# Side-chain changes in an antibody Fv against 6-carboxytetrahydropterin synthase

The target is 6-carboxytetrahydropterin synthase from Algoriphagus: MISLTKKIEFEAAHRLSNYQGSCSEIHGHTYKLAATVGGMIDPDTDMILDFKTLKSILQLSVLDPLDHALILKENPENRRIFSAYTGKITWMQSEPTSERMIEWMAKKITALLPSTIELIELHLHETSGSFTTWKNIRG

The starting Fv, with heavy (HC) and light (LC) chains each numbered sequentially: VH: QVQLVQSGAEVKKPGSSVKVSCKASGYTFTNYPINWVRQAPGQGLEWMGRVDPNNGNTDYAEKFKKRVTITADKSTSTAYMELSSLRSEDTAVYYCARIDIGEEINYYWGQGTLVTVSS VL: EIVLTQSPDFQSVTPKEKVTITCSANSAVFNLYWYQQKPDQSPKLWVHGISRLASGVPSRFSGSGSGTDFTLTINSLEAEDAATYYCHHLEYDPQTFGGGTKVEIK

Backbone model:
């Protein structure tokens, strides 16, 4: 199977709320994402997908919502605490752990991919030396 | 619920300018670009440009680049499209629009603003 | 700039018959969108990802194609399908739309 991988980076912060009483710390990261897609080589173009198209998909699905964002779980407490914040906020339905963020990314990327192209794998680095992996379940 | 609510219809003289507003609600305004698309009566859709509400960066179609200014105001969650040096050919419905990549992909459109340019 | 050329400009079709709308690009496009627009309404996303139906779109619609040639098909036309259909790409600047195909019931 031939696959294509595009790497992107973005700056974001997150705050995990509610289960520890008072967690007021905002943690910033340079996130590094490697997205791997696959499909059949199109006989008209001799390509699976143009890297410009893959870049555009990652821009819309990941960079637009997350780059320079504060990522927060959607709940009344966070809405109240950050009501006066004027920067970029991205609300998630779950705590923005690495595991939940990579699931969120996989869903958004898959939604934008052409129907002939499959998301195979994501690697998300939050810190040097460790990363979270999402893999498409094939059975 | 995501909504894009546009300002009302306008009648303009040739050579003047128009500024159409697009107020967003139901999502975080700064997360997605706002696109502007117009449609002349009986004609197709024409992309004019977009703005990134977070940083103010814009991209314009070459046809409009010298006459269009697209802006965003974070504090009011409102995007604006200003078109100058109006001509009769600029008579159209002007839409703001935004792609939504939620549980399912959508492209949300404002209700449209009719701008009529007549002498 | 990618130019999307739709054909035909207009179709008048007997109910229950098949409608075929084509969208041809002047250079390769890897992802394509279709919109339905009824008179005095905003466009609605109908197909994305070449062949993925938007929410609420009846299964009689299908999208296909690759490279420079794409098709929207209505297998059995219903009265509610009378509308204008547009193809669209957004991965290359500037975004462009096809010229539209108006479908009417005969």

All structures and binding effects here, however plausible, are computed rather than measured.

## HC I99->L / LC E91->F

With HC I99->L / LC E91->F, predicted binding comes out far weaker than for the starting baseline. Originally, HC I99 in CDR-H3 grazes target L60 and L112, while LC E91 in CDR-L3 rests against target T53 and S56. The variant has no reliable pose, so contacts cannot show which change is responsible.

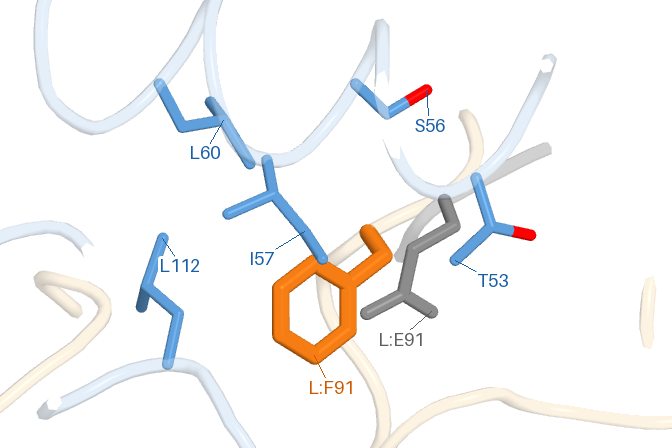
LC E91->F near target T53, S56 and L60, with the old side chain gray, the new one orange and target residues blue. Here and below, any dashes link polar atoms that lie close in one sampled model; the text follows the consensus of the predictions, so the two can differ.

## HC T30->V / HC E103->D / LC N31->D

The HC T30->V / HC E103->D / LC N31->D variant is expected to bind far less avidly than the baseline. Both HC positions start with only marginal contact, but LC N31 hydrogen-bonds to the backbone of target L112 and lies against P114. Aspartate lacks asparagine's donor group, which could matter there, although this design cannot be placed confidently and the changes are confounded.

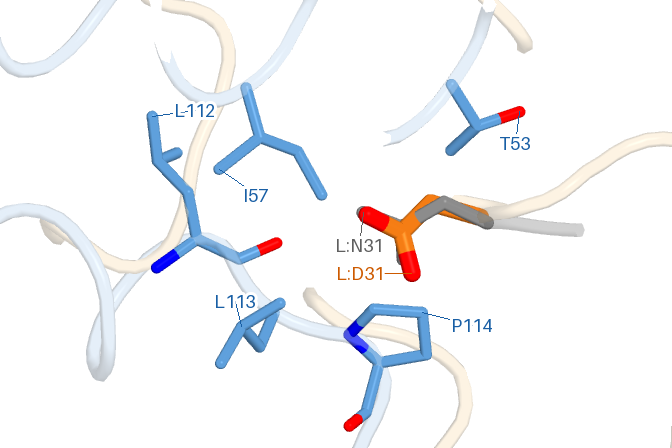
LC N31->D laid onto the earlier design's pose, near target L112, L113 and P114.

## HC I105->V / LC E91->F

For HC I105->V / LC E91->F, predicted binding goes down. HC V105 keeps target L112 and adds A111. LC F91 leaves target T53, keeps S56 and reaches the hydrophobic I57, L60 and L112. Meanwhile, LC F30 trades target T45, M47 and D50 for I57 and P114, so the new packing may come at a neighbor's expense.

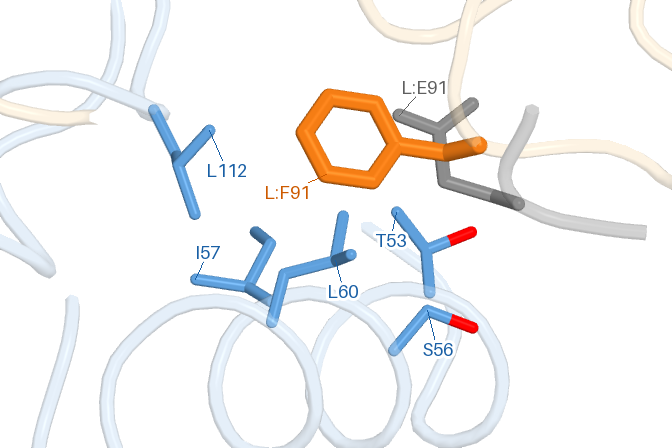
LC E91->F beside target S56, I57, L60 and L112.

## HC N54->Y / LC A28->Q / LC Y92->Q

With HC N54->Y / LC A28->Q / LC Y92->Q, modelled binding comes out much weaker. In the baseline, HC N54 sits against target K88, LC A28 skims target T45, and LC Y92 hydrogen-bonds to target D50 while leaning on K52. Losing that tyrosine is a reasonable suspect, but there is no trustworthy pose to check.

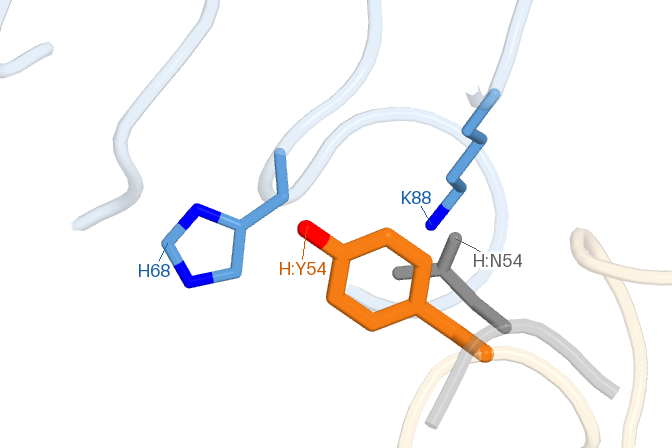
HC N54->Y with target H68 and K88.

## LC Y92->F

The LC Y92->F variant is predicted to bind far less avidly than the baseline. Phenylalanine keeps the ring and removes only the hydroxyl, yet no convincing complex emerges. This suggests that the hydrogen bond to target D50 is an anchor, and that a ring against target K52 is not enough.

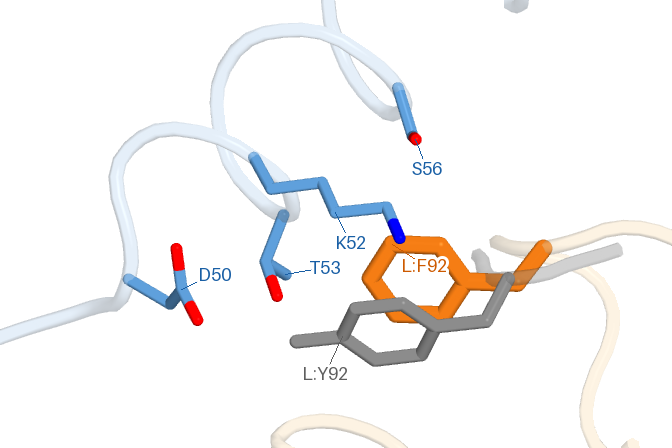
LC Y92->F near target D50, K52 and T53.

## HC N31->S

For HC N31->S, computed binding goes up, and this becomes the baseline. The asparagine in CDR-H1 hydrogen-bonds to target T90 and the I89 backbone. The shorter serine only brushes those residues, along with target D64, P65 and K88. The contacts do not explain the gain.

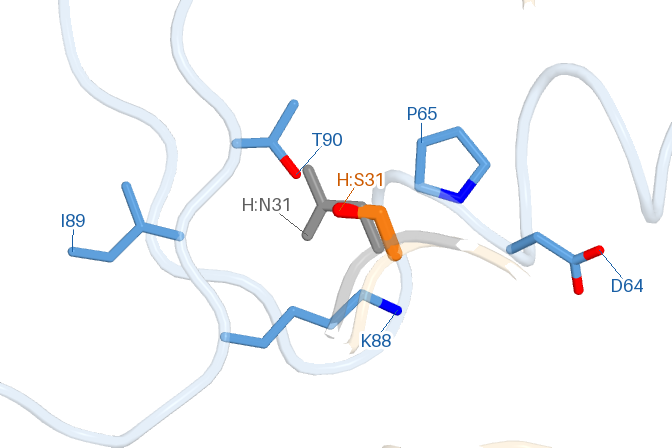
HC N31->S among target D64, P65, K88, I89 and T90.

## HC I101->V / LC E91->F

With HC I101->V / LC E91->F, predicted binding comes out far weaker than for the new baseline. HC V101 keeps its backbone hydrogen bond to target K108 and its packing with K108 and L112, but loses L60, which LC F91 now contacts. HC R50 gains a salt bridge to target D64. However, LC G49 loses its backbone bonds to target S115 and LC F30 leaves target T45, suggesting a disturbed light-chain fit.

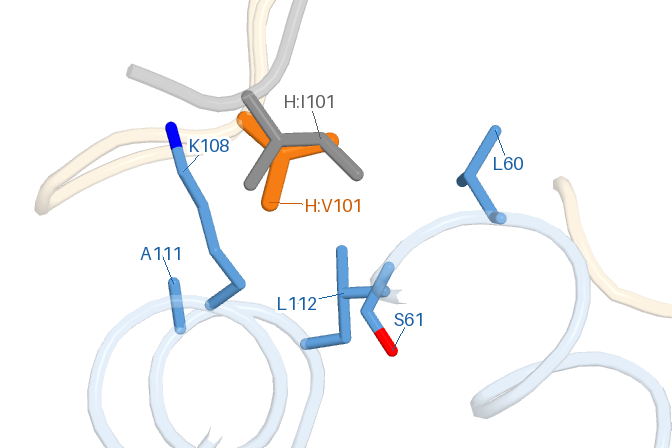
HC I101->V beside target L60, K108 and L112.

## HC S31->W / HC I101->T / LC L90->T

The HC S31->W / HC I101->T / LC L90->T variant is expected to bind much less avidly than the baseline. HC S31 and LC L90 make only glancing contacts, whereas HC I101 nestles against target L60, K108 and L112. Polar threonine may suit that greasy patch poorly, or tryptophan may be too bulky in CDR-H1. Without a dependable pose, both are guesses.

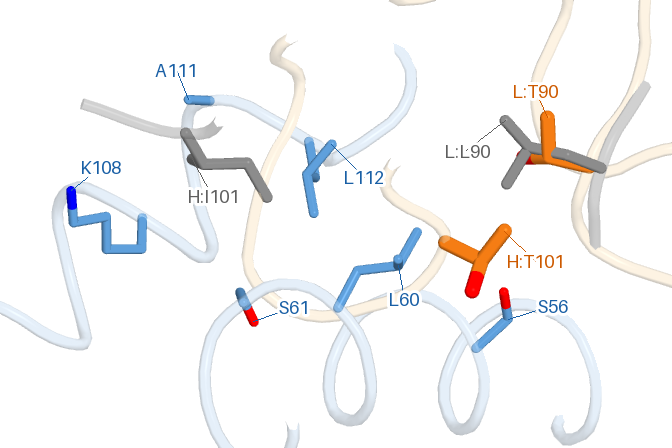
HC I101->T / LC L90->T laid onto the earlier design's pose, near target S56, L60, K108 and L112.

## LC E91->F

For LC E91->F alone, predicted binding drops sharply. The ring gives up target T53 but reaches I57, L60 and L112, and its backbone hydrogen-bonds to target S56. Elsewhere, LC F30 trades target T45 and M47 for P114 and I117, and HC I105 loses target A111. This change is damaging by itself despite the added packing, perhaps because glutamate better suits the polar surface around target T53 and S56.

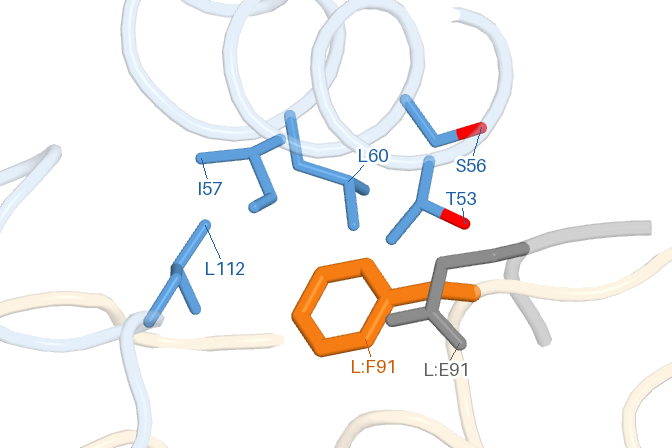
LC E91->F with target T53, S56, I57, L60 and L112.

## HC E103->D

With HC E103->D, computed binding comes out weaker than for the baseline. The CDR-H3 glutamate has no lasting contact, and the shorter aspartate only grazes target K107 and A111. LC Y92 also loses a hydrogen bond to target T53, possibly a cost with little to offset it.

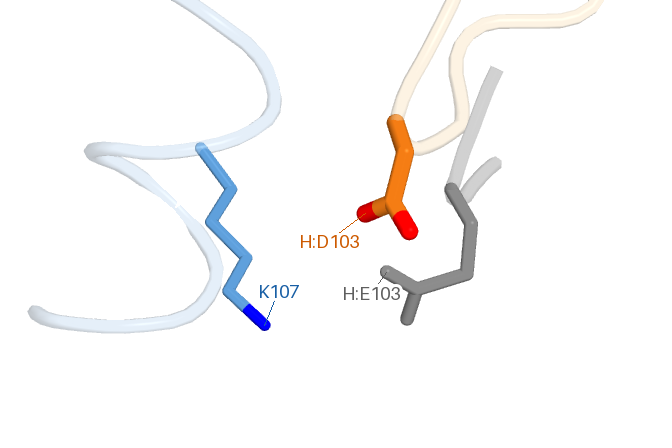
HC E103->D near target K107.

## HC I99->L / LC E91->F with HC S31

The HC I99->L / LC E91->F variant, now carrying HC S31, is predicted to bind far less avidly than the baseline. HC L99 firms up the contact with target L60, LC F91 again reaches the hydrophobic patch, and HC S31 gains a hydrogen bond to target T90. These contacts do not explain the drop, though LC E91->F gives a similar result alone.

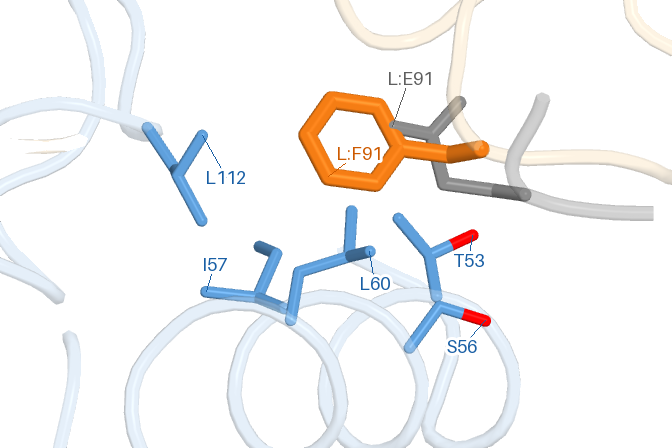
LC E91->F near target I57, L60 and L112.

## HC N54->D

For HC N54->D, modelled binding goes down. In CDR-H2, simple packing against target K88 becomes a salt bridge, but HC D52 now lies close to the like-charged target D64. That repulsion, or the cost of desolvating a new charge, may outweigh the bridge.

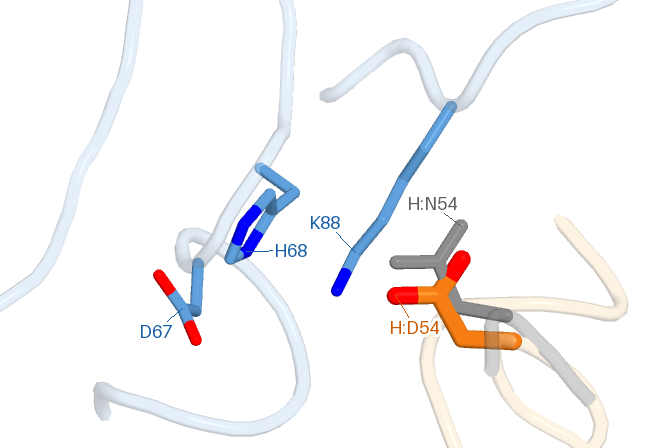
HC N54->D with target D67, H68 and K88.

## HC N54->Y / HC I101->V / HC E103->D

With HC N54->Y / HC I101->V / HC E103->D, predicted binding comes out stronger, and all three join the baseline. HC Y54 lies against target H68, where asparagine met K88. HC V101 releases target L60 but holds K108 and L112, and HC D103 forms a salt bridge with target K107. The ring contact and bridge may offset the lost bond from LC Y92 to target T53. No single change gets the credit, and HC E103->D alone is unfavorable.

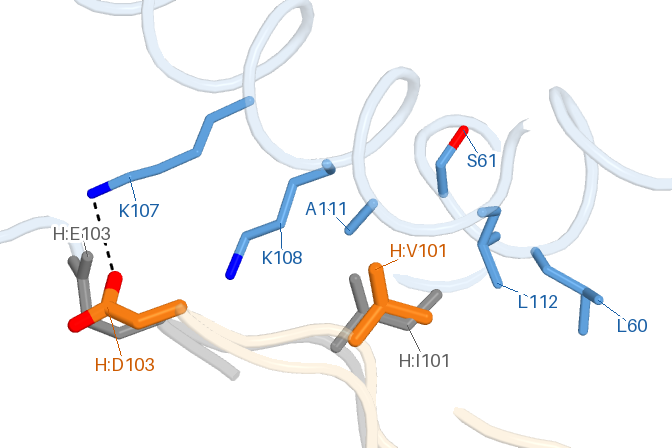
HC I101->V / HC E103->D beside target L60, K107, K108 and L112.

## HC Y32->T / HC I99->L

The HC Y32->T / HC I99->L variant is expected to bind more avidly, and it becomes the baseline. HC Y32 only skims target L60 and P65, and threonine makes no stable contact. HC L99 settles against target L60 and L112, which isoleucine merely grazes, while HC V101 gains target S61. Leucine's different branching plausibly fills the patch better, though the changes are not tested separately.

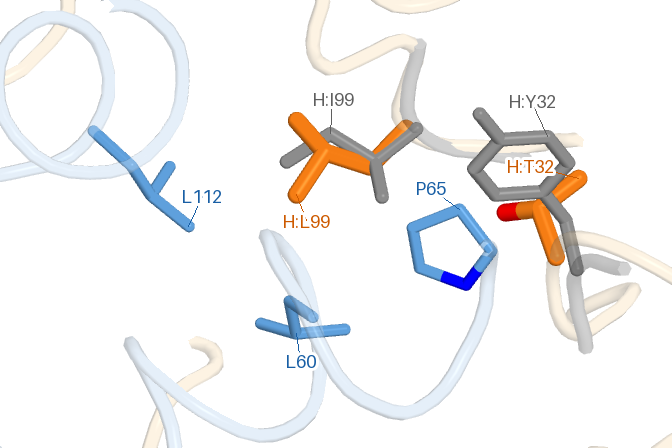
HC Y32->T / HC I99->L near target L60, P65 and L112.

## HC T30->I / HC Y54->K / LC S51->P

For HC T30->I / HC Y54->K / LC S51->P, predicted binding falls steeply, so the baseline stays. HC I30 contacts target K88 as threonine does. HC K54 replaces ring packing against target H68 and K88 with a positive charge beside K88, and LC P51 loses serine's hydrogen bond to target S115. HC L99 also loses target L112. Repulsion and the missing hydroxyl are plausible causes, despite new hydrogen bonds elsewhere in the light chain.

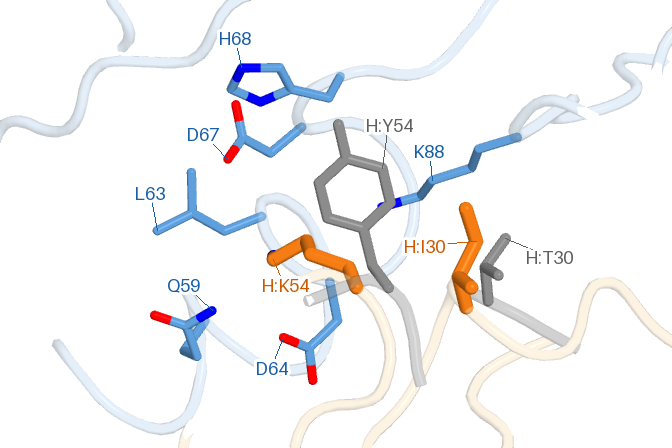
HC T30->I / HC Y54->K with target D64, H68 and K88.

## What the predictions favor

The best design carries HC N31->S / HC Y32->T / HC N54->Y / HC I99->L / HC I101->V / HC E103->D and is predicted to bind far more strongly than the start.

Its sequence: VH: QVQLVQSGAEVKKPGSSVKVSCKASGYTFTSTPINWVRQAPGQGLEWMGRVDPYNGNTDYAEKFKKRVTITADKSTSTAYMELSSLRSEDTAVYYCARLDVGDEINYYWGQGTLVTVSS VL: EIVLTQSPDFQSVTPKEKVTITCSANSAVFNLYWYQQKPDQSPKLWVHGISRLASGVPSRFSGSGSGTDFTLTINSLEAEDAATYYCHHLEYDPQTFGGGTKVEIK

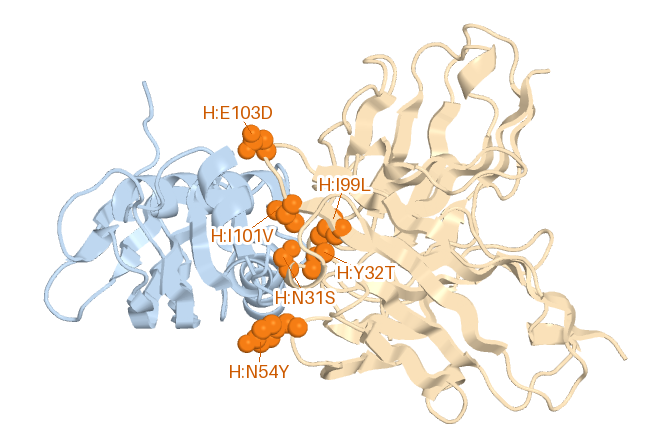
The final complex, target pale blue and binder pale orange, with side chains that differ from the start as orange spheres.

The predictions favor aliphatic side chains at HC 99, 101 and 105, covering the target patch around L60, K108 and L112. They also favor a small serine at HC 31 and, in combination with HC V101, tyrosine at HC 54 and aspartate at HC 103.

The favored light chain is unchanged. LC Y92 offers its hydroxyl to target D50, LC E91 faces target T53 and S56, and the LC F30 ring covers target T45, M47 and L49. LC N31, G49, S51 and R52 hydrogen-bond along the target stretch from L112 to S115.

The predictions argue against phenylalanine at LC 91 or 92 and aspartate at HC 54. Less certainly, since they come with other changes, they disfavor lysine at HC 54, threonine at HC 101 and losing the side-chain donors at LC 31 and 51.